The target is ATP synthase subunit delta from Oscillospiraceae.

Target sequence: MAELAEKIYGDALFQSALEENKLEQVKAELDALTAVFQAEPAFLAMMDSPAMDAGDKQKILKETFAGSVEEILYNFLRILSDKRRMGLFLSIADQFGALYRQHLGLLEVEAVTAVAMSENQKQKLRDKLSELTGKQILLQNSVDASILGGVILKYNNQEINGSVREKLSALRHQIRGVIA

Starting minibinder sequence: NESEALLTELQYRLKALIFMYKWTEKLKKESGGDDKEVKAYKILLKALAKKIEEVKKQIKDAKKKIKEEKKNQ

Computed backbone of the complex, before any changes:
Amino acid sequence: MAELAEKIYGDALFQSALEENKLEQVKAELDALTAVFQAEPAFLAMMDSPAMDAGDKQKILKETFAGSVEEILYNFLRILSDKRRMGLFLSIADQFGALYRQHLGLLEVEAVTAVAMSENQKQKLRDKLSELTGKQILLQNSVDASILGGVILKYNNQEINGSVREKLSALRHQIRGVIA
Amino acid sequence: NESEALLTELQYRLKALIFMYKWTEKLKKESGGDDKEVKAYKILLKALAKKIEEVKKQIKDAKKKIKEEKKNQ
Repeated sequence: MAELAEKIYGDALFQSALEENKLEQVKAELDALTAVFQAEPAFLAMMDSPAMDAGDKQKILKETFAGSVEEILYNFLRILSDKRRMGLFLSIADQFGALYRQHLGLLEVEAVTAVAMSENQKQKLRDKLSELTGKQILLQNSVDASILGGVILKYNNQEINGSVREKLSALRHQIRGVIA
Repeated sequence: NESEALLTELQYRLKALIFMYKWTEKLKKESGGDDKEVKAYKILLKALAKKIEEVKKQIKDAKKKIKEEKKNQ
């Protein structure tokens, strides 16, 4: 129930950006705003505060973002502010990002290994993942020395179907031979 | 490019920090001189001022980097 609003807003923003042929620009701007709001979470809290009147909230949005971001995104921020749902911004951006990657046939995968992967190992993993998923793979490698051997694959389950999900889960047992 | 994206991000962050500073000043003035509230607002204003100066320096450095990158093209 709480997650439904985030999905509705994210889907609406995505569809609007797609219809306006502004998908790339809106995605880039959402990424920039995500970084800002993660660095300054008090800003989102202030924007949702009942102590700040609506005129002041609209003024700061206009002074900060009008003319700097696409009109679709600026109007979206105004709607979130009016509904006192700015606190959902980061989750909404996550939903938009998932739809964006689905639209482009991209799948972002984080590979957690005990030791950093070589470029050759990364390319072999990208090739195998692309073969299994039918998608272009954006691979990031993270090191966690505390894990057992092998590879932990992290990806958004909503971006793949269940049969592909099973193949990715099974790949875990095969990866040792490819990486080693 | 990544350097220009960082500059845009820093500029948005600076605007957000300046807004938070001005809003905090307004709340301090509206507190009517209550000792505990005034002291808390002063601490927050100091922290915000420090963040503002740090981000201003980062913006200056980012602009220099972009300028250098254009020269090397």

Every structure and every effect on binding described here is computed, not measured.

## Step 1: L17F

Bearing the L17F substitution, the binder is predicted to bind the target less strongly than the starting design, which serves as the reference. The mutation replaces a leucine in the binder's first helix with a larger, more rigid aromatic side chain. Neither version can be placed on the target with confidence, so there are no dependable contacts to explain the loss. The leucine stays.

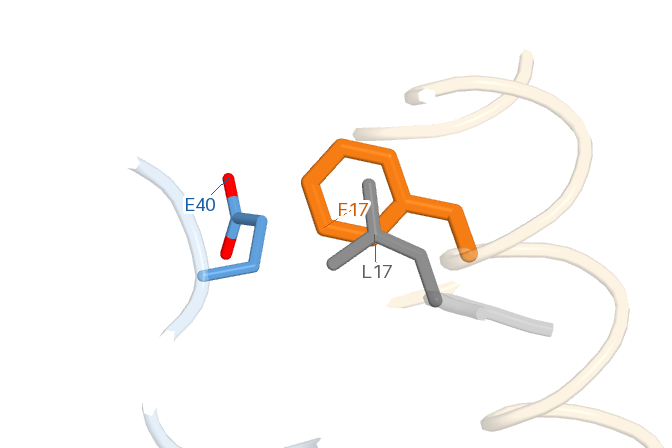
L17F near target E40, with the old side chain in gray, the new one in orange and the target's residues in blue. Dashes in these pictures mark polar contacts in a single prediction; the text follows the consensus of the predictions, so the two can differ.

## Step 2: Y12H

Y12H — predicted call: worse. Histidine keeps a ring at this first-helix position, but it is smaller and more polar than tyrosine and offers less surface to bury. That could matter, although the binder's position is uncertain with either residue and no particular lost contact can be identified. The reference keeps Y12.

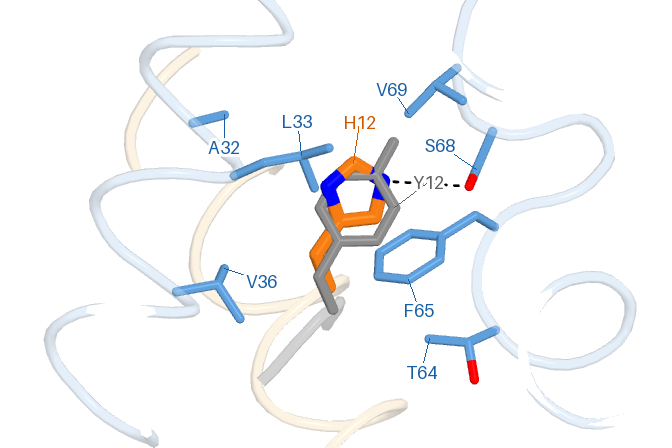
Y12H with target residues A32, L33, V36, T64, F65, S68 and V69.

## Step 3: R13V

R13V: a worse binder, by prediction. One position further along the helix, a long, positively charged arginine gives way to a short, β-branched valine. Valine cannot form salt bridges and is less at home in a helix. With no reliable model of either complex, the contacts cannot tell us which difference counts, and the mutation is dropped.

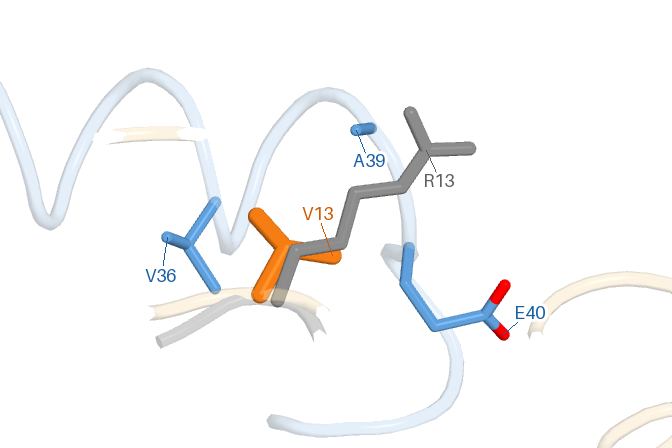
R13V with target residues V36, A39 and E40.

## Step 4: Y12S

As for Y12S, the binder ends up with weaker predicted binding. Serine retains a hydroxyl group but gives up the ring entirely, and the placement on the target remains unresolved. Since histidine also falls short here, a reasonable inference is that binder position 12 benefits from tyrosine's large aromatic surface. Y12 is retained.

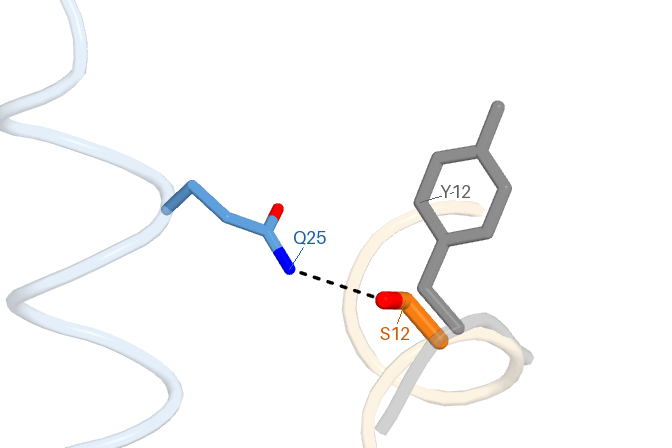
Y12S and target Q25, with the old binder superimposed on the new pose.

## Step 5: W23E

With the W23E substitution, the binder is expected to hold the target less tightly. This exchanges the largest aromatic side chain, further down the first helix, for a negatively charged glutamate. Tryptophan can bury a broad nonpolar face, whereas a carboxylate is costly to remove from water. That explanation rests on chemistry alone, since neither design has trustworthy contacts. The reference is unchanged.

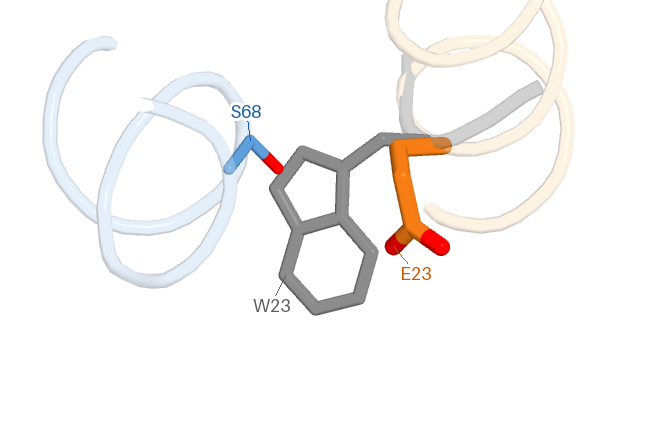
W23E and target S68, with the old binder overlaid on the new pose.

## Step 6: R13S

R13S — computed call: worse. Serine is small and polar where the earlier valine is small and nonpolar, yet both do less well than arginine. The missing reach or positive charge at binder position 13 may be the common cause, though the uncertain poses reveal no partner on the target. Arginine remains.

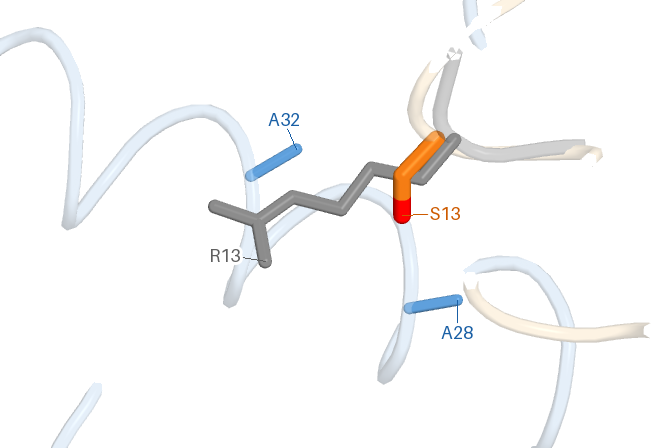
R13S with target A28 and A32, the old binder being superimposed on the new pose.

## Step 7: F19L

F19L: a worse binder in the prediction. Leucine keeps this first-helix position hydrophobic while replacing a flat ring with a smaller, branched side chain. Even a conservative exchange like this changes the shape a helix presents to its partner. Neither form docks convincingly, so the contacts leave the result unexplained, and the mutation is set aside.

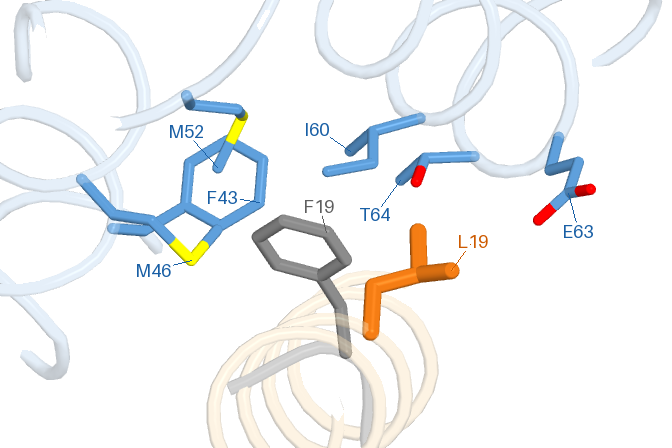
F19L with target residues F43, M46, M52, I60, E63 and T64.

## Step 8: K15D

As for K15D, the modelled binder ends up binding worse. The mutation reverses a charge in the middle of the first helix and shortens the side chain considerably. Aspartate is also a poorer helix former than lysine. Any of these could contribute, but there is no dependable interface before or after to distinguish them. The reference keeps K15.

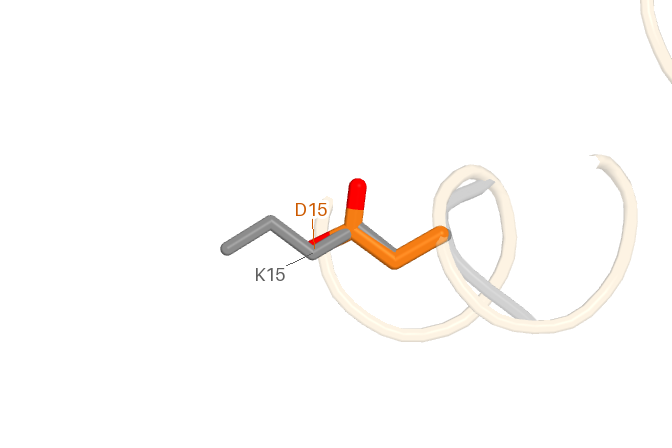
K15D, with the old binder overlaid on the new pose and no target residue close enough to be drawn.

## Step 9: L17P

Carrying L17P, the binder is predicted to bind more weakly. Proline lacks the backbone amide hydrogen needed for helical hydrogen bonding and tends to kink a helix from within. Distortion of the binder's first helix is therefore plausible, although it would not account for the earlier loss with phenylalanine. The poses are too uncertain to settle the matter, and L17 stays.

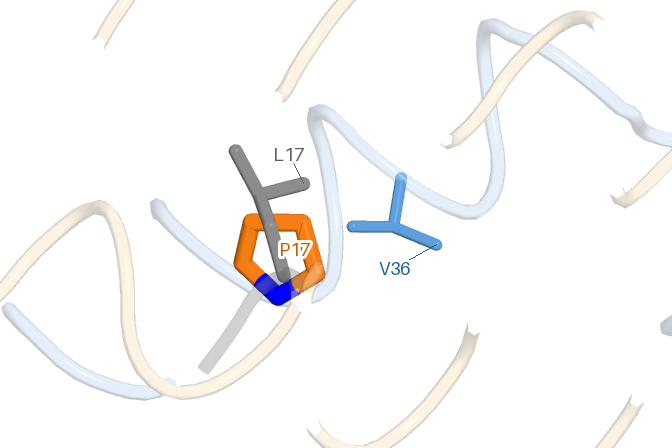
L17P and target V36, with the old binder superimposed on the new pose.

## Step 10: R13Y

R13Y — predicted call: worse. Tyrosine tests binder position 13 with a large side chain, again without yielding a reliable placement. Bulk alone evidently does not replace arginine. Valine, serine and tyrosine all lack its positive charge and flexible reach, which suggests that one or both are useful here. R13 is kept.

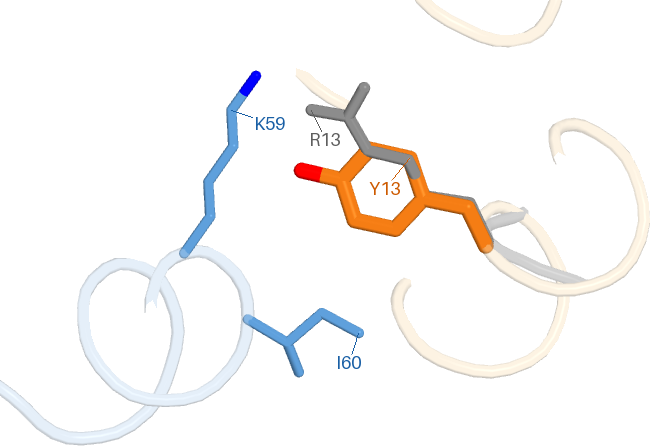
R13Y with target K59 and I60, the old binder being overlaid on the new pose.

## Step 11: W23I

W23I: a weaker binder, as computed. Unlike glutamate, isoleucine preserves the nonpolar character of binder position 23, so hydrophobicity by itself seems insufficient. Both replacements lose the broad indole ring, pointing to size or aromatic shape as the useful property. No firm contacts are available to confirm this, and the tryptophan stays.

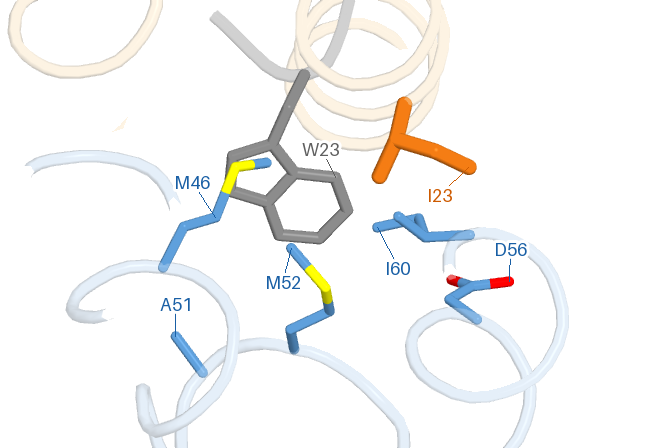
W23I with target residues M46, A51, M52, D56 and I60.

## Step 12: M20L

As for M20L, the binder is expected to end up binding worse. The two side chains are similar in size and both are hydrophobic, but methionine is unbranched and adapts more readily to an uneven surface. Leucine may simply be a more awkward shape at this point on the first helix. Both complexes are too poorly defined to show why, and the reference retains M20.

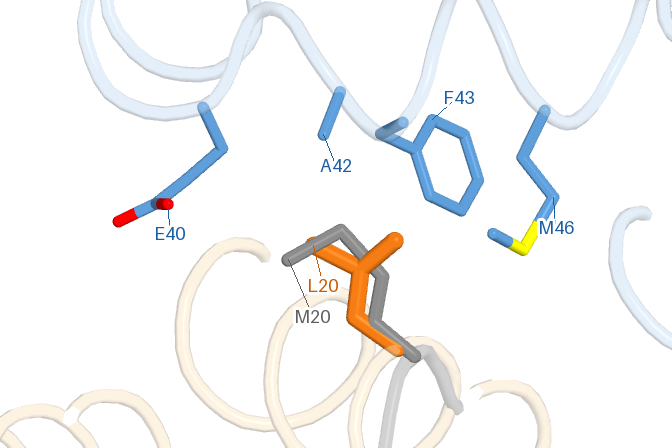
M20L with target residues E40, A42, F43 and M46.

## Step 13: L17G

Bearing L17G, the binder has a lower predicted affinity for the target. Glycine removes the side chain and makes the backbone more flexible, which generally destabilizes a helix. Phenylalanine, proline and glycine all favor helices less than leucine does, so support for the binder's own structure could link these results. Contacts offer no evidence, as the placement is still uncertain. L17 is kept.

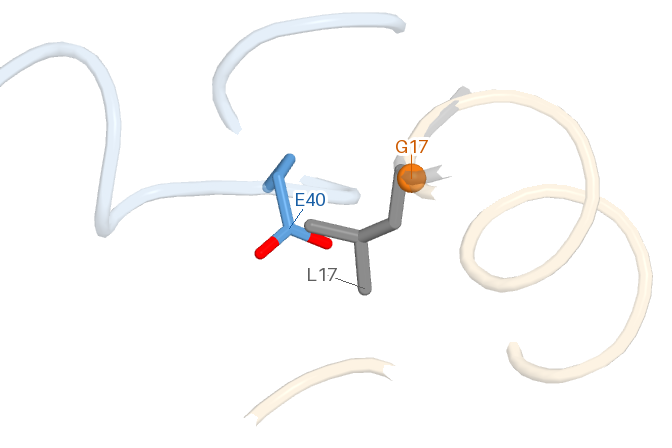
L17G and target E40, with the old binder superimposed on the new pose.

## Step 14: K15H

K15H — predicted call: no appreciable difference. The reference gives no dependable contacts for its lysine, while the new histidine rests against T64 in a target helix. Binder position 15 thus tolerates a mostly neutral ring better than it does the short, acidic aspartate. A visible contact does not necessarily bring a gain, however, and this mutation is not carried forward.

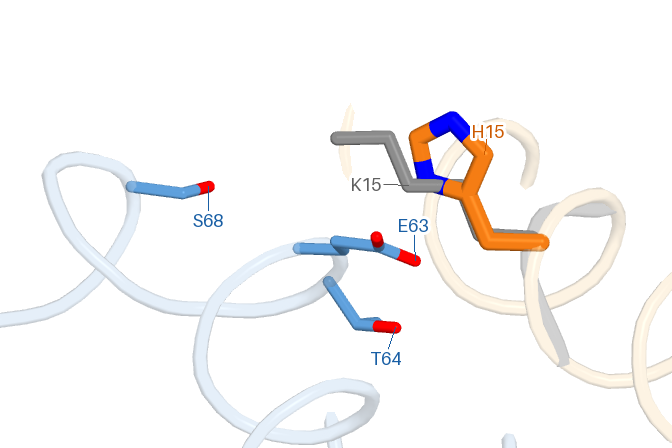
K15H with target residues E63, T64 and S68.

## Step 15: F19H

F19H: a far better binder, by prediction. With phenylalanine, the binder has no well-defined position on the target. With histidine, residue 19 lies against target I60 and E63, on the same helix as T64, and forms a hydrogen bond to E63.

This part of the target puts a nonpolar side chain beside an acidic one. Histidine suits such a boundary because its ring can lean on the isoleucine while a ring nitrogen donates a hydrogen bond. Neither phenylalanine nor the leucine tried earlier has a polar side-chain group, so this dual character probably helps fix the binder in place. The F19H design becomes the reference.

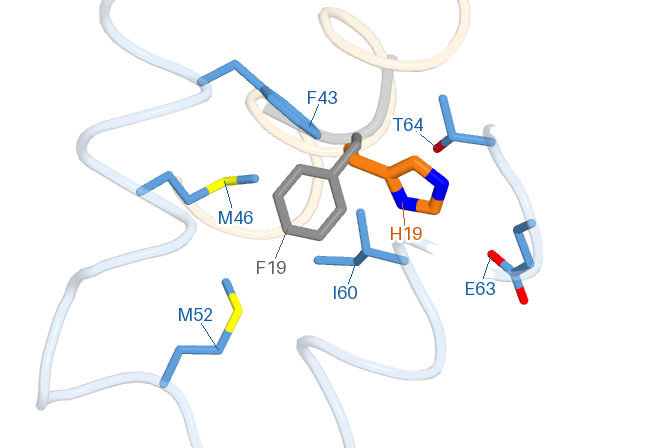
F19H with target residues F43, M46, M52, I60, E63 and T64.

## Step 16: A16I

As for A16I, made on the F19H reference, the binder ends up with better predicted binding. The alanine, about one helical turn before H19, touches only target F43. Isoleucine keeps that contact and also reaches V36 and E40. Its larger nonpolar side chain probably fills space that alanine leaves open beside the hydrophobic V36 and F43.

Neighboring contacts shift as well. Binder Y12 gains a contact with target V36 but loses its hydrogen bond to the backbone of S68, and binder H19 loses its hydrogen bond to E63. The added packing appears to outweigh these losses, and that particular H19 bond is evidently not indispensable. A16I is kept.

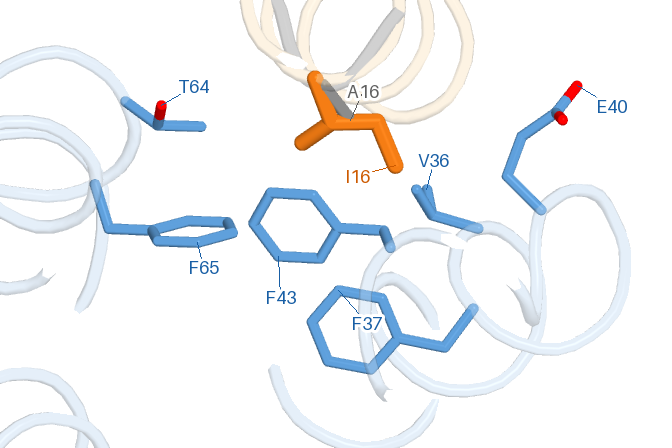
A16I with target residues V36, F37, E40, F43, T64 and F65.

## What the target wants from a binder

The best design overall combines F19H and A16I. It is predicted to bind far better than the starting design, and its interface is modelled with confidence.

Final sequence: NESEALLTELQYRLKILIHMYKWTEKLKKESGGDDKEVKAYKILLKALAKKIEEVKKQIKDAKKKIKEEKKNQ

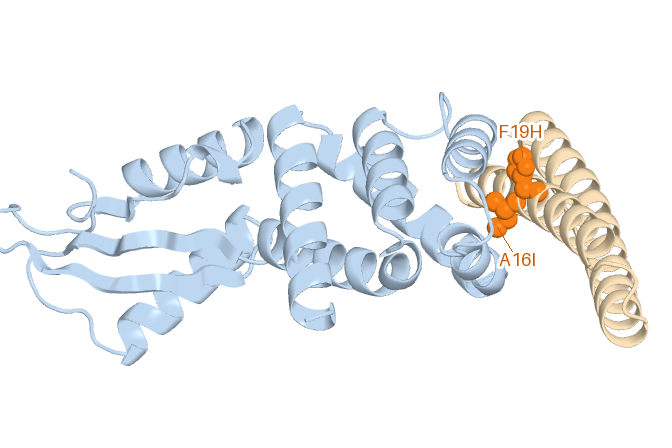
The whole final complex, with the target in pale blue, the binder in pale orange and the side chains that differ from the start as orange spheres.

The predictions favor a helix that lays large, mostly nonpolar side chains along the target, at binder positions 12, 16, 20 and 23. Y12 covers target L33, V36, F65 and S68, while I16 meets V36, E40 and F43. The flexible M20 fits against A42, F43 and M46, and the broad ring of W23 spans M46 and the loop residues A51 and M52. At position 19, a ring with polar atoms is preferred: in the final model, H19 touches target I60 and E63 and makes a hydrogen bond to T64.

Around this core, the models pair positive side chains with the target's acidic residues. Binder R13 forms a salt bridge with target E40, which may explain in hindsight why its uncharged replacements do worse. K51 from the binder's second helix also pairs with E40, and K26 pairs with target D56, though neither lysine is tested by mutation. Binder E9, K15 and L17 complete the edge, touching target A32, T64 and E40 respectively.

The predictions argue against shrinking the aromatics at 12 and 23, removing the charge at 13, or placing aspartate at 15 or leucine at 19 or 20. They also disfavor phenylalanine, proline and glycine at 17. These losses all arise in a binder whose placement is uncertain, so they are softer guidance than the two gains, which favor a fuller hydrophobic side chain beside target V36 and F43 and a hydrogen-bonding ring beside I60, E63 and T64.